Lecture notes: mutating a nanobody against a FAS1-like dehydratase domain

The target is the FAS1-like dehydratase domain-containing protein from Bacillaceae, and the binder is a nanobody.

Target sequence: MELLVGLKTEEIEVTVTEEMIQTYLKAIGEISSIGEGEAPITFLMTFWQKIKIPWLQCYEGFIHGEQMFELREPICAGSSYLCSISLTKRTRKRNLEFLVHTLTISNEGKLIGKATSTLIRKIA

Starting nanobody sequence, the first parent: DVQLVESGGGSVQAGGSLRLSCAASGRSVKLFYMAWFRQAPGKEREFVVAIDTIGGSTSYADSVKGRFTISVDNAKDTVYLQMNSLKPEDTAVYYCAAVGFDFGVLEFYKYWGLGTQVTVSS

Backbone model:
């Protein structure tokens, strides 16, 4: 598959439950500074790992560079979110290639948040 | 690979202080949470404290609240644990651990240091 900016995965729907949030909180060491029934911002990456990215099947040689998050509303138990990942930027500097992927999540047509990952690899 | 290296352990008398450091090196993953765990002889490893390196939130085990303080220097990829008012029951090997995002997968405390010994005498 040719790497073109604008490539987008199929959308998936994720229903967030209280159990999912509690399991995540326990896994990160019982950090409890968030509101009741809300997920910490890094919880967005649990959506990322549920999505198959057809053009990124072999990740050897990549370094995870910048990671950014934008959250306009809390991620809450009981809500359902539509999620997809897009290739949003591709640049080259010297012998390095930068691939920027953006996870977008929405609820009832409203943008809820984004997680943006910059992956870096050497090119010959 | 991410490597975590603890330092600052040693022996002190009860009421004393120690400062532990954990330096992260390696470029293959992004670390979101860094934490300290400890294991006393004959006991299971227990959580001590964690910090969210993105949002800055902290969480302390009840047994150390008010005595221990975690901080992070993101420019150096290093976390610090200031341990004050130390008690004999704080005697343990202290391990640094991290939660990161590795090749599209969250890895919960996959990355661990080798540990540093803290001994608190009566």
């Amino acid at each position: 598959m040719e790497l073109l900016v604008g490539l987008k995965t199929e959308e998936i729907e994720v229903t967030v439950t209280e159990e999912m949030i509690q399991t995540y909180l326990k896994a990160i060491g019982e950090i409890s500074s968030i509101g009741e029934g809300e997920a910490p911002i890094t919880f967005l990456m649990t959506f990322w790992q549920k999505i198959k990215i057809p053009w990124l099947q072999c990740y050897e040689g990549f370094i995870h560079g910048e990671q950014m998050f934008e959250l306009r509303e809390p991620i809450c138990a009981g809500s359902s979110y539509l999620c997809s990942i897009s290739l949003t930027k591709r640049t080259r500097k010297r012998n390095l290639e930068f691939l920027v992927h953006t996870l977008t999540i929405s609820n009832e047509g409203k943008l809820i948040g984004k997680a943006t990952s910059t992956l870096i690899r050497k090119i010959a | 690979d991410v490597q975590l290296v603890e330092s600052g352990g040693g022996s002190v008398q009860a009421g004393g202080s120690l400062r532990l450091s954990c330096a992260a090196s390696g470029r293959s993953v992004k670390l979101f949470y860094m934490a300290w765990f400890r294991q006393a002889p004959g006991k299971e490893r227990e959580f001590v404290v964690a910090i969210d390196t993105i949002g800055g939130s902290t969480s302390y085990a009840d047994s150390v609240k008010g005595r221990f303080t975690i901080s992070v220097d993101n420019a150096k990829d290093t976390v610090y644990l200031q341990m004050n008012s130390l008690k004999p029951e704080d005697t343990a090997v202290y391990y640094c651990a991290a939660v990161g995002f590795d090749f599209g997968v969250l890895e919960f405390y996959k990355y661990w240091g080798l540990g540093t010994q803290v001994t608190v005498s009566s």

Every structure and every binding effect in these notes was computed, not measured at the bench.

The first mutant carried two mutations in CDR3, Phe101Val and Leu106Tyr. The predicted outcome of the pair was a loss of binding to the target, plain in size, so the parent sequence stayed as it was. In the parent, Phe101 sat against target residues Met45, Trp48 and His64. Leu106 lay on Met45, Thr46 and Gln49, and its backbone hydrogen-bonded to Gln49. The mutant could not be placed reliably, so its own contacts are unknown. Valine offers less surface than phenylalanine, which may have thinned the greasy contact, but the two mutations cannot be separated.

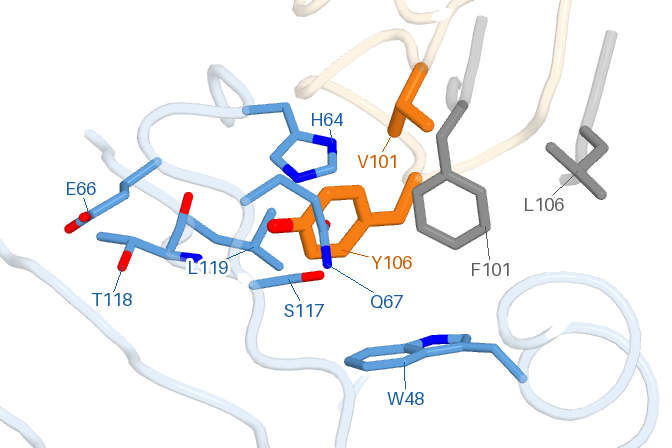
Close-up of Leu106Tyr and Phe101Val laid onto the earlier pose, with the old side chains gray, the new ones orange, and target residues including Trp48, His64 and Gln67 blue. Here and below, any dashes link polar atoms that lie close in one sampled model; the discussion ignores those that don't recur across predictions.

The second mutant changed one CDR3 residue, Phe103Leu. With this mutation adopted, the target was predicted to be held more tightly, by a plain margin, and Leu103 entered the parent sequence. Phe103 had rested on the target's Tyr59; Leu103 touched both Tyr59 and Phe62. A hydrogen bond from the binder's Ser57 to the target's Ser33 disappeared. Leucine is smaller than phenylalanine but still oily, and it probably suited this aromatic patch better.

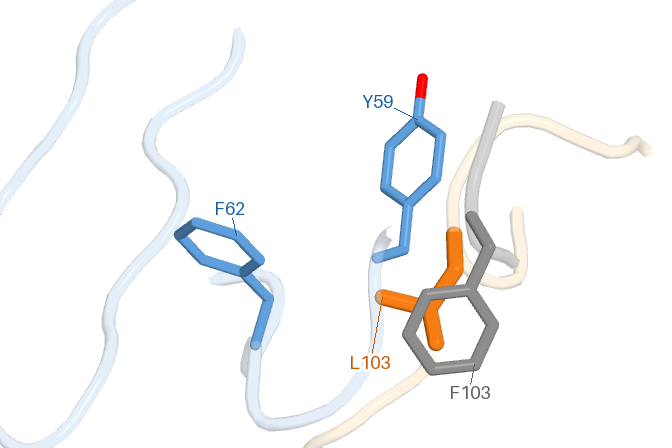
Close-up of Phe103Leu, with target residues Tyr59 and Phe62.

Next came Leu103Pro, at the same position. The mutant's affinity probably sank far below that of the parent sequence, and the mutation was dropped. Leu103 had been touching Tyr59 and Phe62 on the target, whereas the proline mutant gave no dependable placement. Proline is rigid and restricts the backbone, so it may have disturbed the loop as well as removing the leucine side chain.

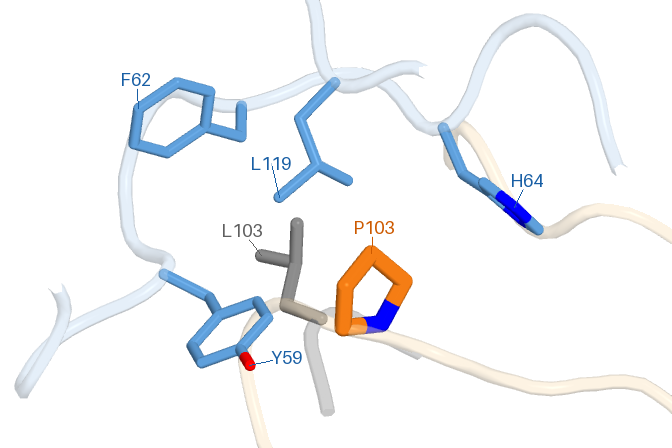
Close-up of Leu103Pro, with target residues Tyr59, Phe62, His64 and Leu119.

The following mutant paired Phe101Leu with Leu103Asp. Its predicted outcome was a large loss of binding to the target, and the parent sequence was kept. Phe101 had covered Met45, Trp48 and His64, and Leu103 had covered Tyr59 and Phe62. No trustworthy pose came back for the mutant. Aspartate would bring a negative charge to an oily, aromatic part of the target, which is a likely problem, though the share owed to Phe101Leu is unknown.

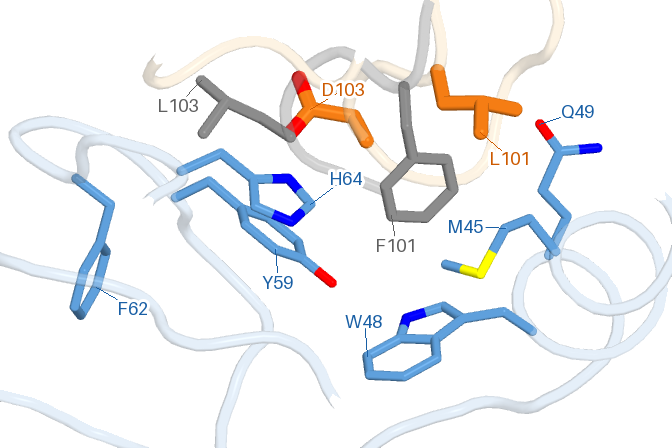
Close-up of Phe101Leu and Leu103Asp laid onto the earlier pose, with target residues including Met45, Trp48, Tyr59 and Phe62.

Phe101Asp and Leu106Trp were then tried together. With both adopted, the target was predicted to be held much more weakly, so neither was carried forward. The parent's Phe101 still lay against Met45, Trp48 and His64, while Leu106 touched Met45, Thr46 and Gln49 and made its backbone hydrogen bond to Gln49. The mutant's contacts could not be resolved. A charged aspartate in place of Phe101 probably fits poorly beside Met45 and Trp48, but the bulkier tryptophan may have contributed too.

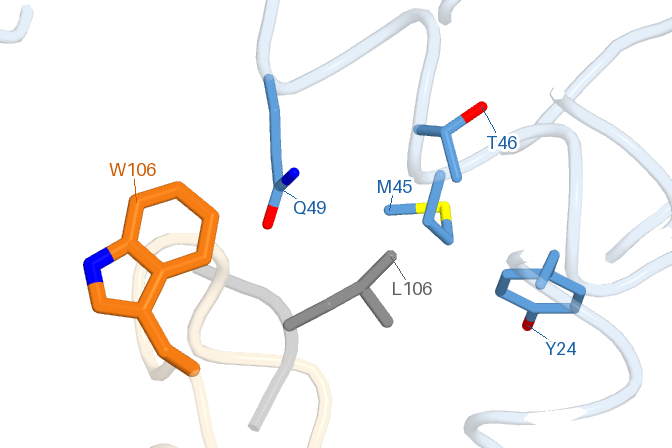
Close-up of Leu106Trp laid onto the earlier pose, with target residues Tyr24, Met45, Thr46 and Gln49.

The next mutant joined Arg27Tyr, in CDR1, to Phe101Trp, in CDR3. Its affinity probably fell far below that of the parent sequence, which was retained. Arg27 had shared a backbone-to-backbone hydrogen bond with the target's His64, and Phe101 had its usual contacts with Met45, Trp48 and His64. The model found no settled position for the mutant. Tryptophan keeps the aromatic character but is larger than phenylalanine, so crowding is possible; the pair does not show which mutation did the harm.

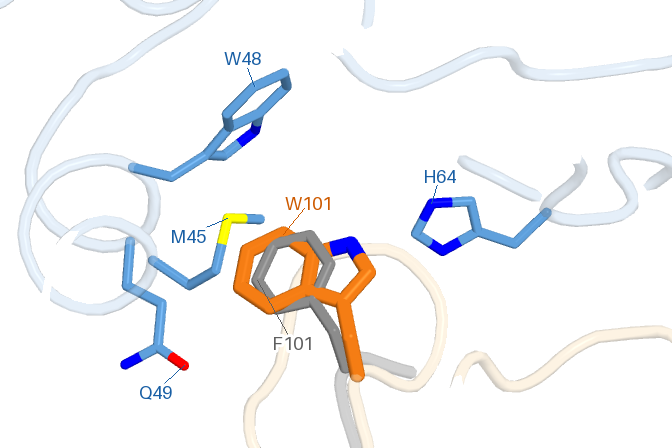
Close-up of Phe101Trp, with target residues Met45, Trp48, Gln49 and His64.

Asp52Asn, in CDR2, was tested alone. Its predicted outcome was a large loss of binding to the target, and Asp52 stayed in the parent sequence. This residue had only a marginal contact with the target's Ile31, and the asparagine mutant could not be placed with confidence. The mutation removes a negative charge while hardly altering size, so the charge may matter, but the contacts do not explain so large an effect.

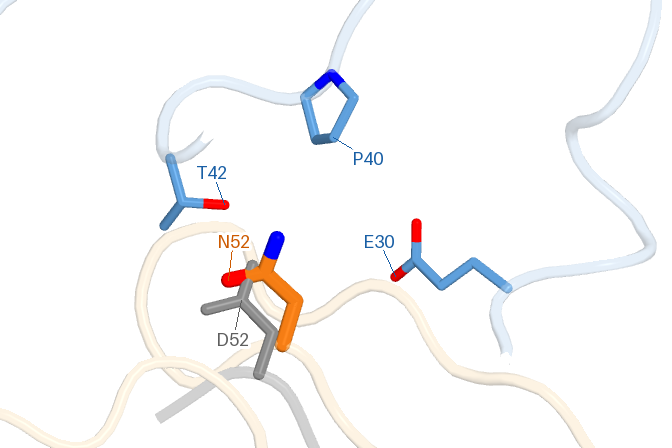
Close-up of Asp52Asn, with target residues Glu30, Pro40 and Thr42.

Two neighboring CDR3 residues were then changed together, Val105Pro and Leu106Pro. With both in place, the target was predicted to be held far more weakly, and the parent sequence was unchanged. Val105 had made only slight contact with Gln49. Leu106 had been the busier residue, touching Met45, Thr46 and Gln49 and hydrogen-bonding to Gln49 through its backbone. No reliable pose was obtained for the mutant. Two adjacent prolines stiffen a loop, which may have prevented it from keeping its shape.

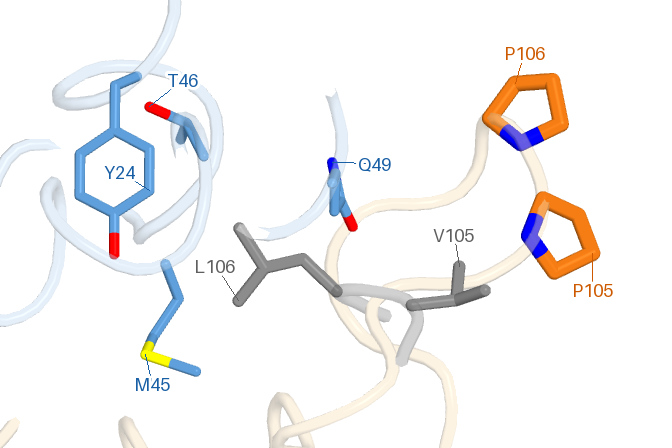
Close-up of Leu106Pro and Val105Pro laid onto the earlier pose, with target residues Tyr24, Met45, Thr46 and Gln49.

The next pair lay in CDR2, Ala50Asn and Ser59Asn. The double mutant's affinity probably rose plainly above that of the parent sequence, and both asparagines were carried forward. Ala50 and Ser59 had each rested on the target's Ile31. Afterwards, the Asn50 side chain hydrogen-bonded to the backbone of Ile28. Asn59 hydrogen-bonded to the backbone of Gly29 and to Ser32, and lay against Glu30. Elsewhere, the binder's Phe47 gained Gly29 and Ile54 gained Gln67, while Tyr33 lost Ile31. Asparagine can form hydrogen bonds that alanine's side chain cannot, which probably helped, but the credit cannot be divided between the two.

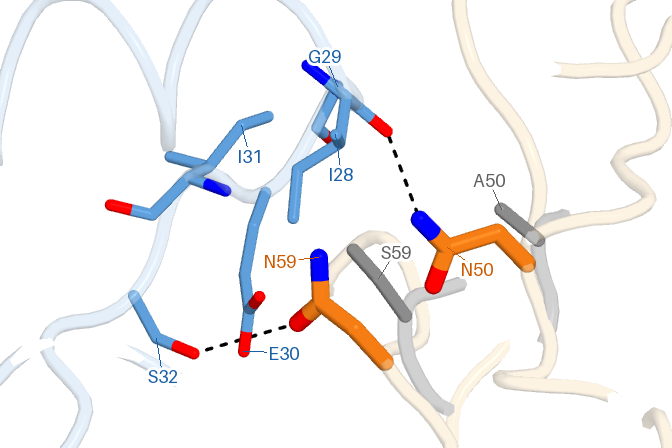
Close-up of Ser59Asn and Ala50Asn, with target residues Ile28, Gly29, Glu30, Ile31 and Ser32.

A further mutant combined Tyr33Glu, in CDR1, with Leu103Phe, which restored the starting residue at 103. The predicted outcome was a large loss of binding to the target, and neither mutation was kept. Tyr33 had touched Ile28 and Thr42 and hydrogen-bonded to Thr42, while Leu103 had touched Tyr59. The mutant had no dependable pose. Glutamate replaces an aromatic ring with a negative charge, probably a poor exchange next to Ile28, though the change at 103 was made at the same time.

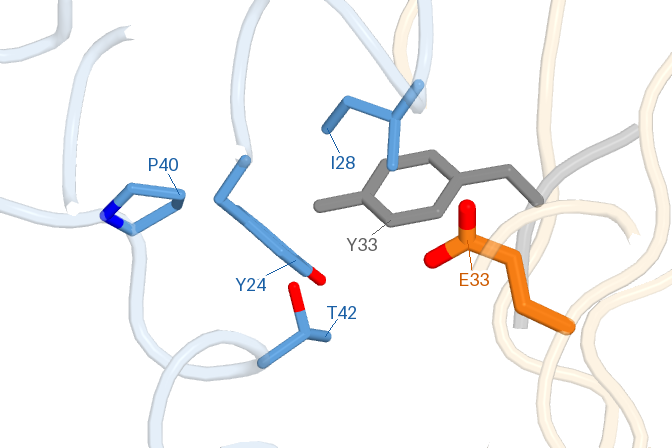
Close-up of Tyr33Glu, with target residues Tyr24, Ile28, Pro40 and Thr42.

Position 33 was changed again in Tyr33His, this time alongside Asn59Leu. With the pair adopted, the target was predicted to be held about equally tightly, and the parent sequence was not replaced. His33 hydrogen-bonded to Tyr24 and Thr42 and touched Ile28, Pro40 and Thr42. Leu59 gave up the contacts of Asn59 with Gly29, Glu30 and Ser32 and lay against Ile34 instead. The binder's Asp52 gained Pro40, and Phe32 lost Phe69. Histidine is also a polar aromatic residue, so it may have filled tyrosine's role, perhaps balancing what was lost at 59.

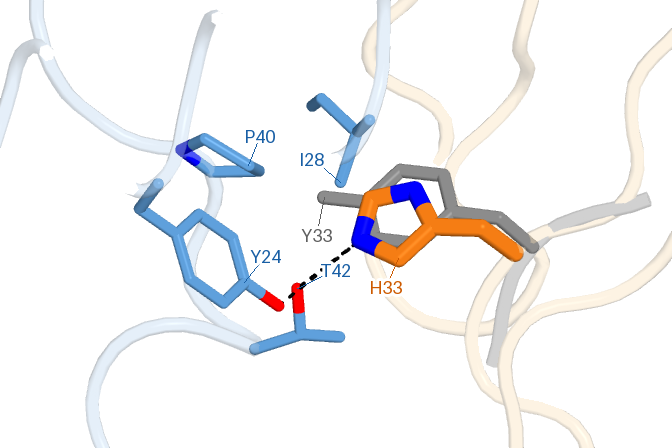
Close-up of Tyr33His, with target residues Tyr24, Ile28, Pro40 and Thr42.

Phe108Leu, in CDR3, was a single mutation. The mutant's affinity probably sank far below that of the parent sequence, so Phe108 remained. It had lain against Tyr24, Ala27 and Ile28 on the target, and no trustworthy pose was found with leucine. Leucine is smaller and lacks the aromatic ring, so in this version of the binder it may have left the patch underfilled.

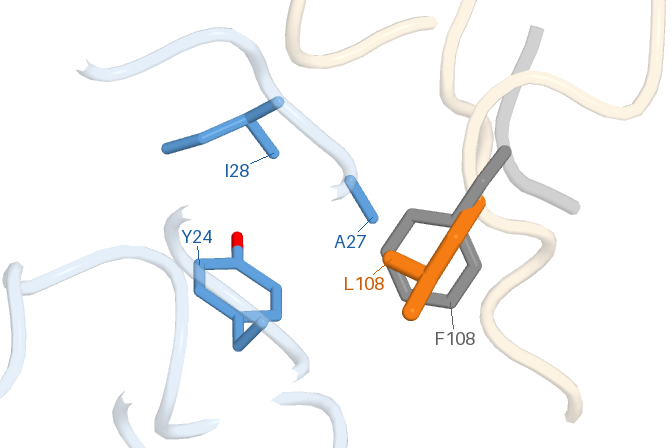
Close-up of Phe108Leu, with target residues Tyr24, Ala27 and Ile28.

The next mutant held Asn50Leu and Tyr109Asn. Its predicted outcome was a plain loss of binding to the target, and both were set aside. Asn50 had hydrogen-bonded through its side chain to the backbone of Ile28; Leu50 touched Glu30 instead. Tyr109 had also hydrogen-bonded to the backbone of Ile28 and rested on that residue, but Asn109 had no lasting contact. The whole pose shifted. Asn59 lost Gly29 and Glu30, and Phe47 lost Gly29, while Val99 gained Ile28, Phe101 gained Gln49 and Leu106 gained Tyr59. Leucine's side chain cannot hydrogen-bond, a plausible cost at 50, though the pair hides each separate effect.

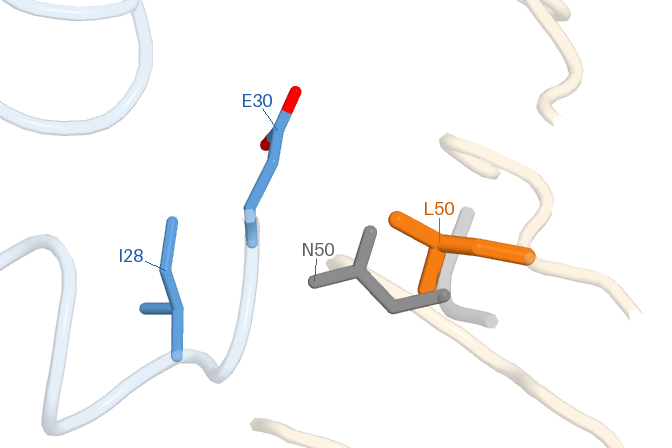
Close-up of Asn50Leu, with target residues Ile28 and Glu30.

Glu107Tyr, again in CDR3, was made alone. With it in place, the target was predicted to be held more weakly, by a plain margin, and Glu107 was retained. Neither the glutamate nor the tyrosine had a lasting contact with the target. Around them, Ile54 exchanged Gln67 for Thr42, Leu103 gained Phe62, and Asn59 lost its hydrogen bond to Ser32. These small exchanges do not clearly explain the result.

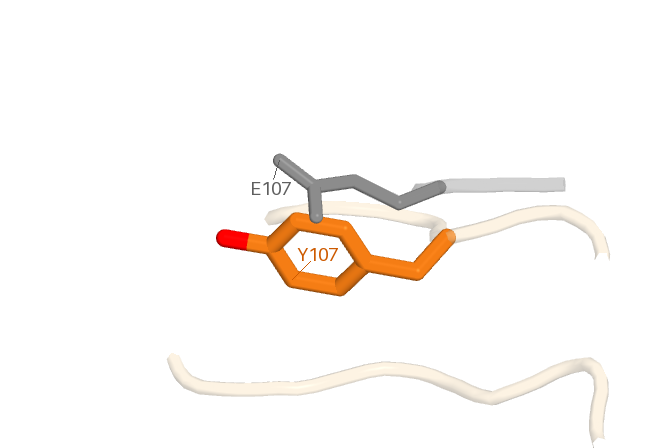
Close-up of Glu107Tyr, with no target residue close enough to be drawn.

Asn59Tyr and Gly104Ala were tried together next. The mutant's affinity probably dropped far below that of the parent sequence, which stayed unchanged. Asn59 had hydrogen-bonded to the backbone of Gly29 and to Ser32 and touched Glu30. Gly104, in CDR3, had only light contact with Gln49 and Tyr59. No firm placement was available for the mutant. Glycine allows more backbone freedom than alanine, so position 104 may have mattered beyond its contacts, but the pair does not settle this.

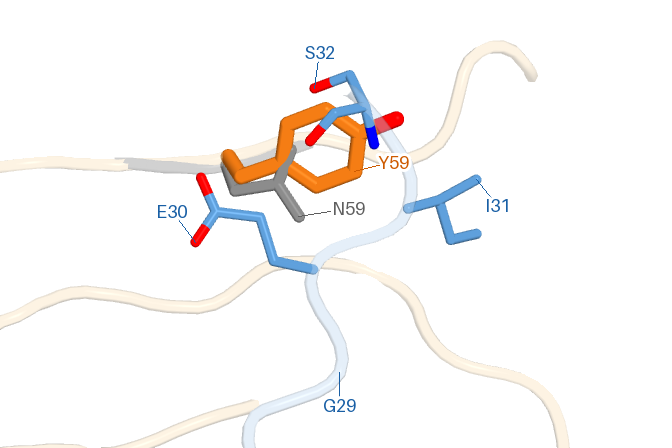
Close-up of Asn59Tyr laid onto the earlier pose, with target residues Gly29, Glu30, Ile31 and Ser32.

Position 109 was then changed by itself, in Tyr109Ser. The predicted outcome was a large gain in binding to the target, and Ser109 joined the parent sequence. Tyr109 had hydrogen-bonded to the backbone of Ile28 and rested on it, whereas Ser109 made no lasting contact. The pose moved. Arg27 and His64 formed a backbone-to-backbone hydrogen bond, and Tyr33 reached Ser32 and Ile34. In exchange, Phe47 lost Gly29, Asn50 lost its hydrogen bond to Ile28, and Ile54 lost Gln67. The smaller serine may have let the binder settle differently, so a residue's own contacts can be a poor guide to its value.

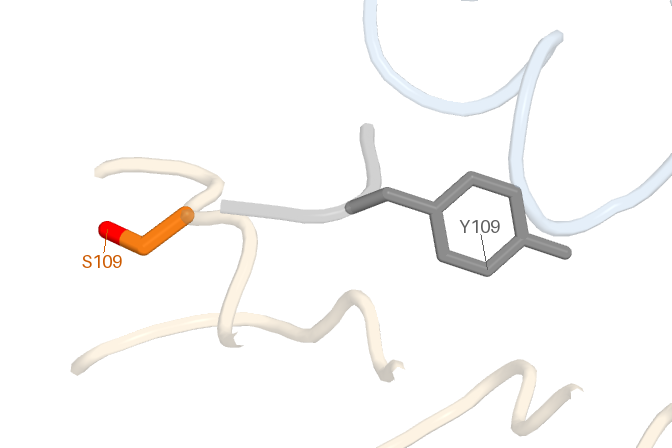
Close-up of Tyr109Ser, the old binder laid onto the new pose, with no target residue close enough to be drawn.

On this new parent, Glu107Tyr and Phe108Leu were made together, each having been tried singly before. With both adopted, the target was predicted to be held more tightly, by a plain margin, and both were carried forward. Glu107 had only brushed Gln49, while Tyr107 lay against Thr46. Phe108 had touched Tyr24, Met45, Thr46 and Gln49; Leu108 kept only Tyr24. Leu103 gained Phe62, Leu106 gained Trp48 and Gln49, and Phe101 lost Gln49. The earlier failures came before Tyr109Ser shifted the pose, so the changed surroundings probably matter, though the pair does not reveal which mutation helped.

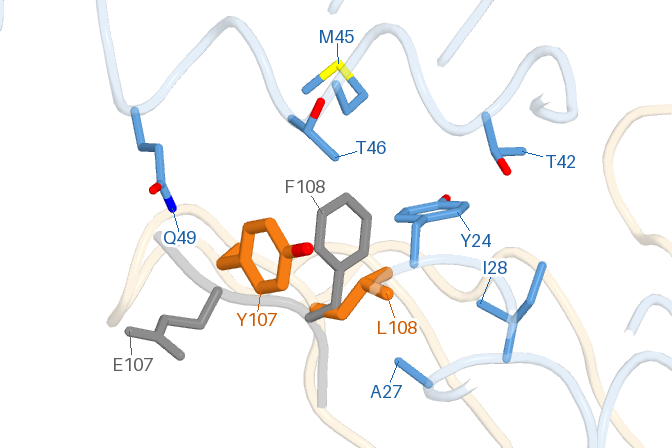
Close-up of Phe108Leu and Glu107Tyr, with target residues including Tyr24, Ile28, Met45, Thr46 and Gln49.

Another mutant combined Asn50Ile with Lys110Trp. Its affinity probably sank far below that of the parent sequence, and neither mutation was kept. The Asn50 side chain had hydrogen-bonded to the backbones of Ile31 and Ser32 and to Ser33; Ile50 only touched Ile31. Lys110 had formed a salt bridge with Glu30 and lain on Ile31, whereas Trp110 hydrogen-bonded to the backbone of Ala27 and touched Ile28. Phe101 gained His64, but Arg27 lost Ile63, and Tyr33 lost Ser32 and Ile34. Tryptophan has no positive charge to pair with Glu30, which probably hurt, as may the missing hydrogen bonds at 50.

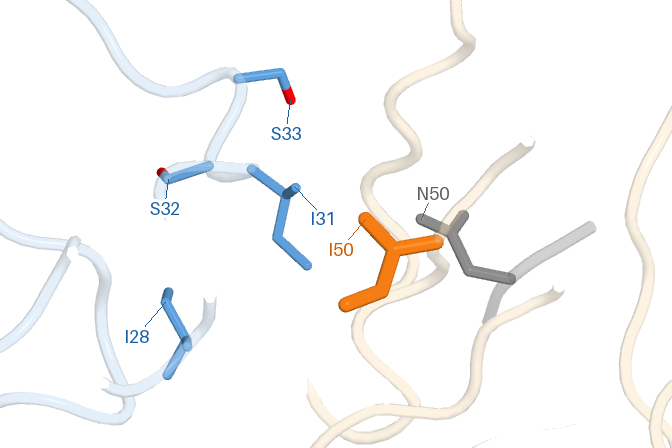
Close-up of Asn50Ile, with target residues Ile28, Ile31, Ser32 and Ser33.

The best design overall was therefore the parent sequence that entered that comparison, carrying Ala50Asn, Ser59Asn, Phe103Leu, Glu107Tyr, Phe108Leu and Tyr109Ser. It was predicted to bind far better than the starting nanobody.

Final nanobody sequence: DVQLVESGGGSVQAGGSLRLSCAASGRSVKLFYMAWFRQAPGKEREFVVNIDTIGGSTNYADSVKGRFTISVDNAKDTVYLQMNSLKPEDTAVYYCAAVGFDLGVLYLSKYWGLGTQVTVSS

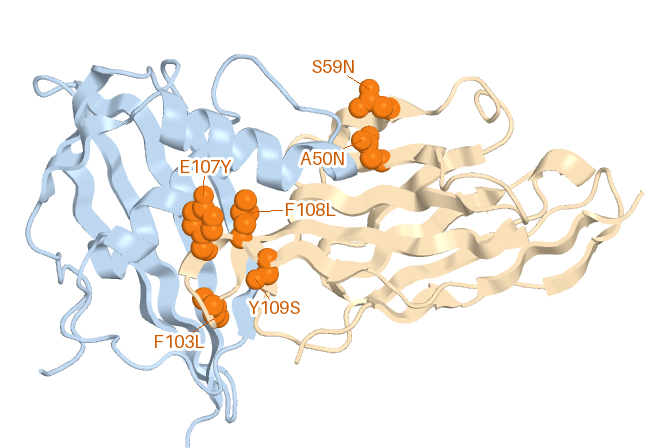
The whole final complex, with the target pale blue, the binder pale orange, and the side chains that differ from the start shown as orange spheres.

What does this target want from a binder? The predictions favor an oily CDR3 surface with polar and charged contacts beside it. Phenylalanine at 101 lies on Met45 and Trp48, and leucine at 106 lies on Trp48, Gln49 and Tyr59. Every replacement tried at either position failed, though always with a partner mutation. At 103, facing Tyr59 and Phe62, the predictions favor leucine over phenylalanine and clearly disfavor proline; aspartate failed only as part of a pair.

Near Glu30 to Ser33, they favor a side chain at 50 that can hydrogen-bond, such as asparagine; leucine and isoleucine lost there, again in pairs. Lysine at 110 supplies a positive charge for Glu30, as does the framework's Arg45. Position 33 favors a polar aromatic residue: tyrosine served well, histidine was tolerated in a pair, and glutamate failed in one. Asp52 is best left alone, although its contacts do not say why. The value of Asn59 remains uncertain, because it was never tested alone and has no listed contact in the final complex.

At 109 the predictions favor small serine over tyrosine, even though serine touches nothing. Positions 107 and 108 depend on their surroundings: tyrosine and leucine lost there singly, then gained together once Ser109 was present. The predictions therefore favor avoiding charge against the oily patch and proline in the CDR3 tip, and retesting earlier failures after the pose has moved.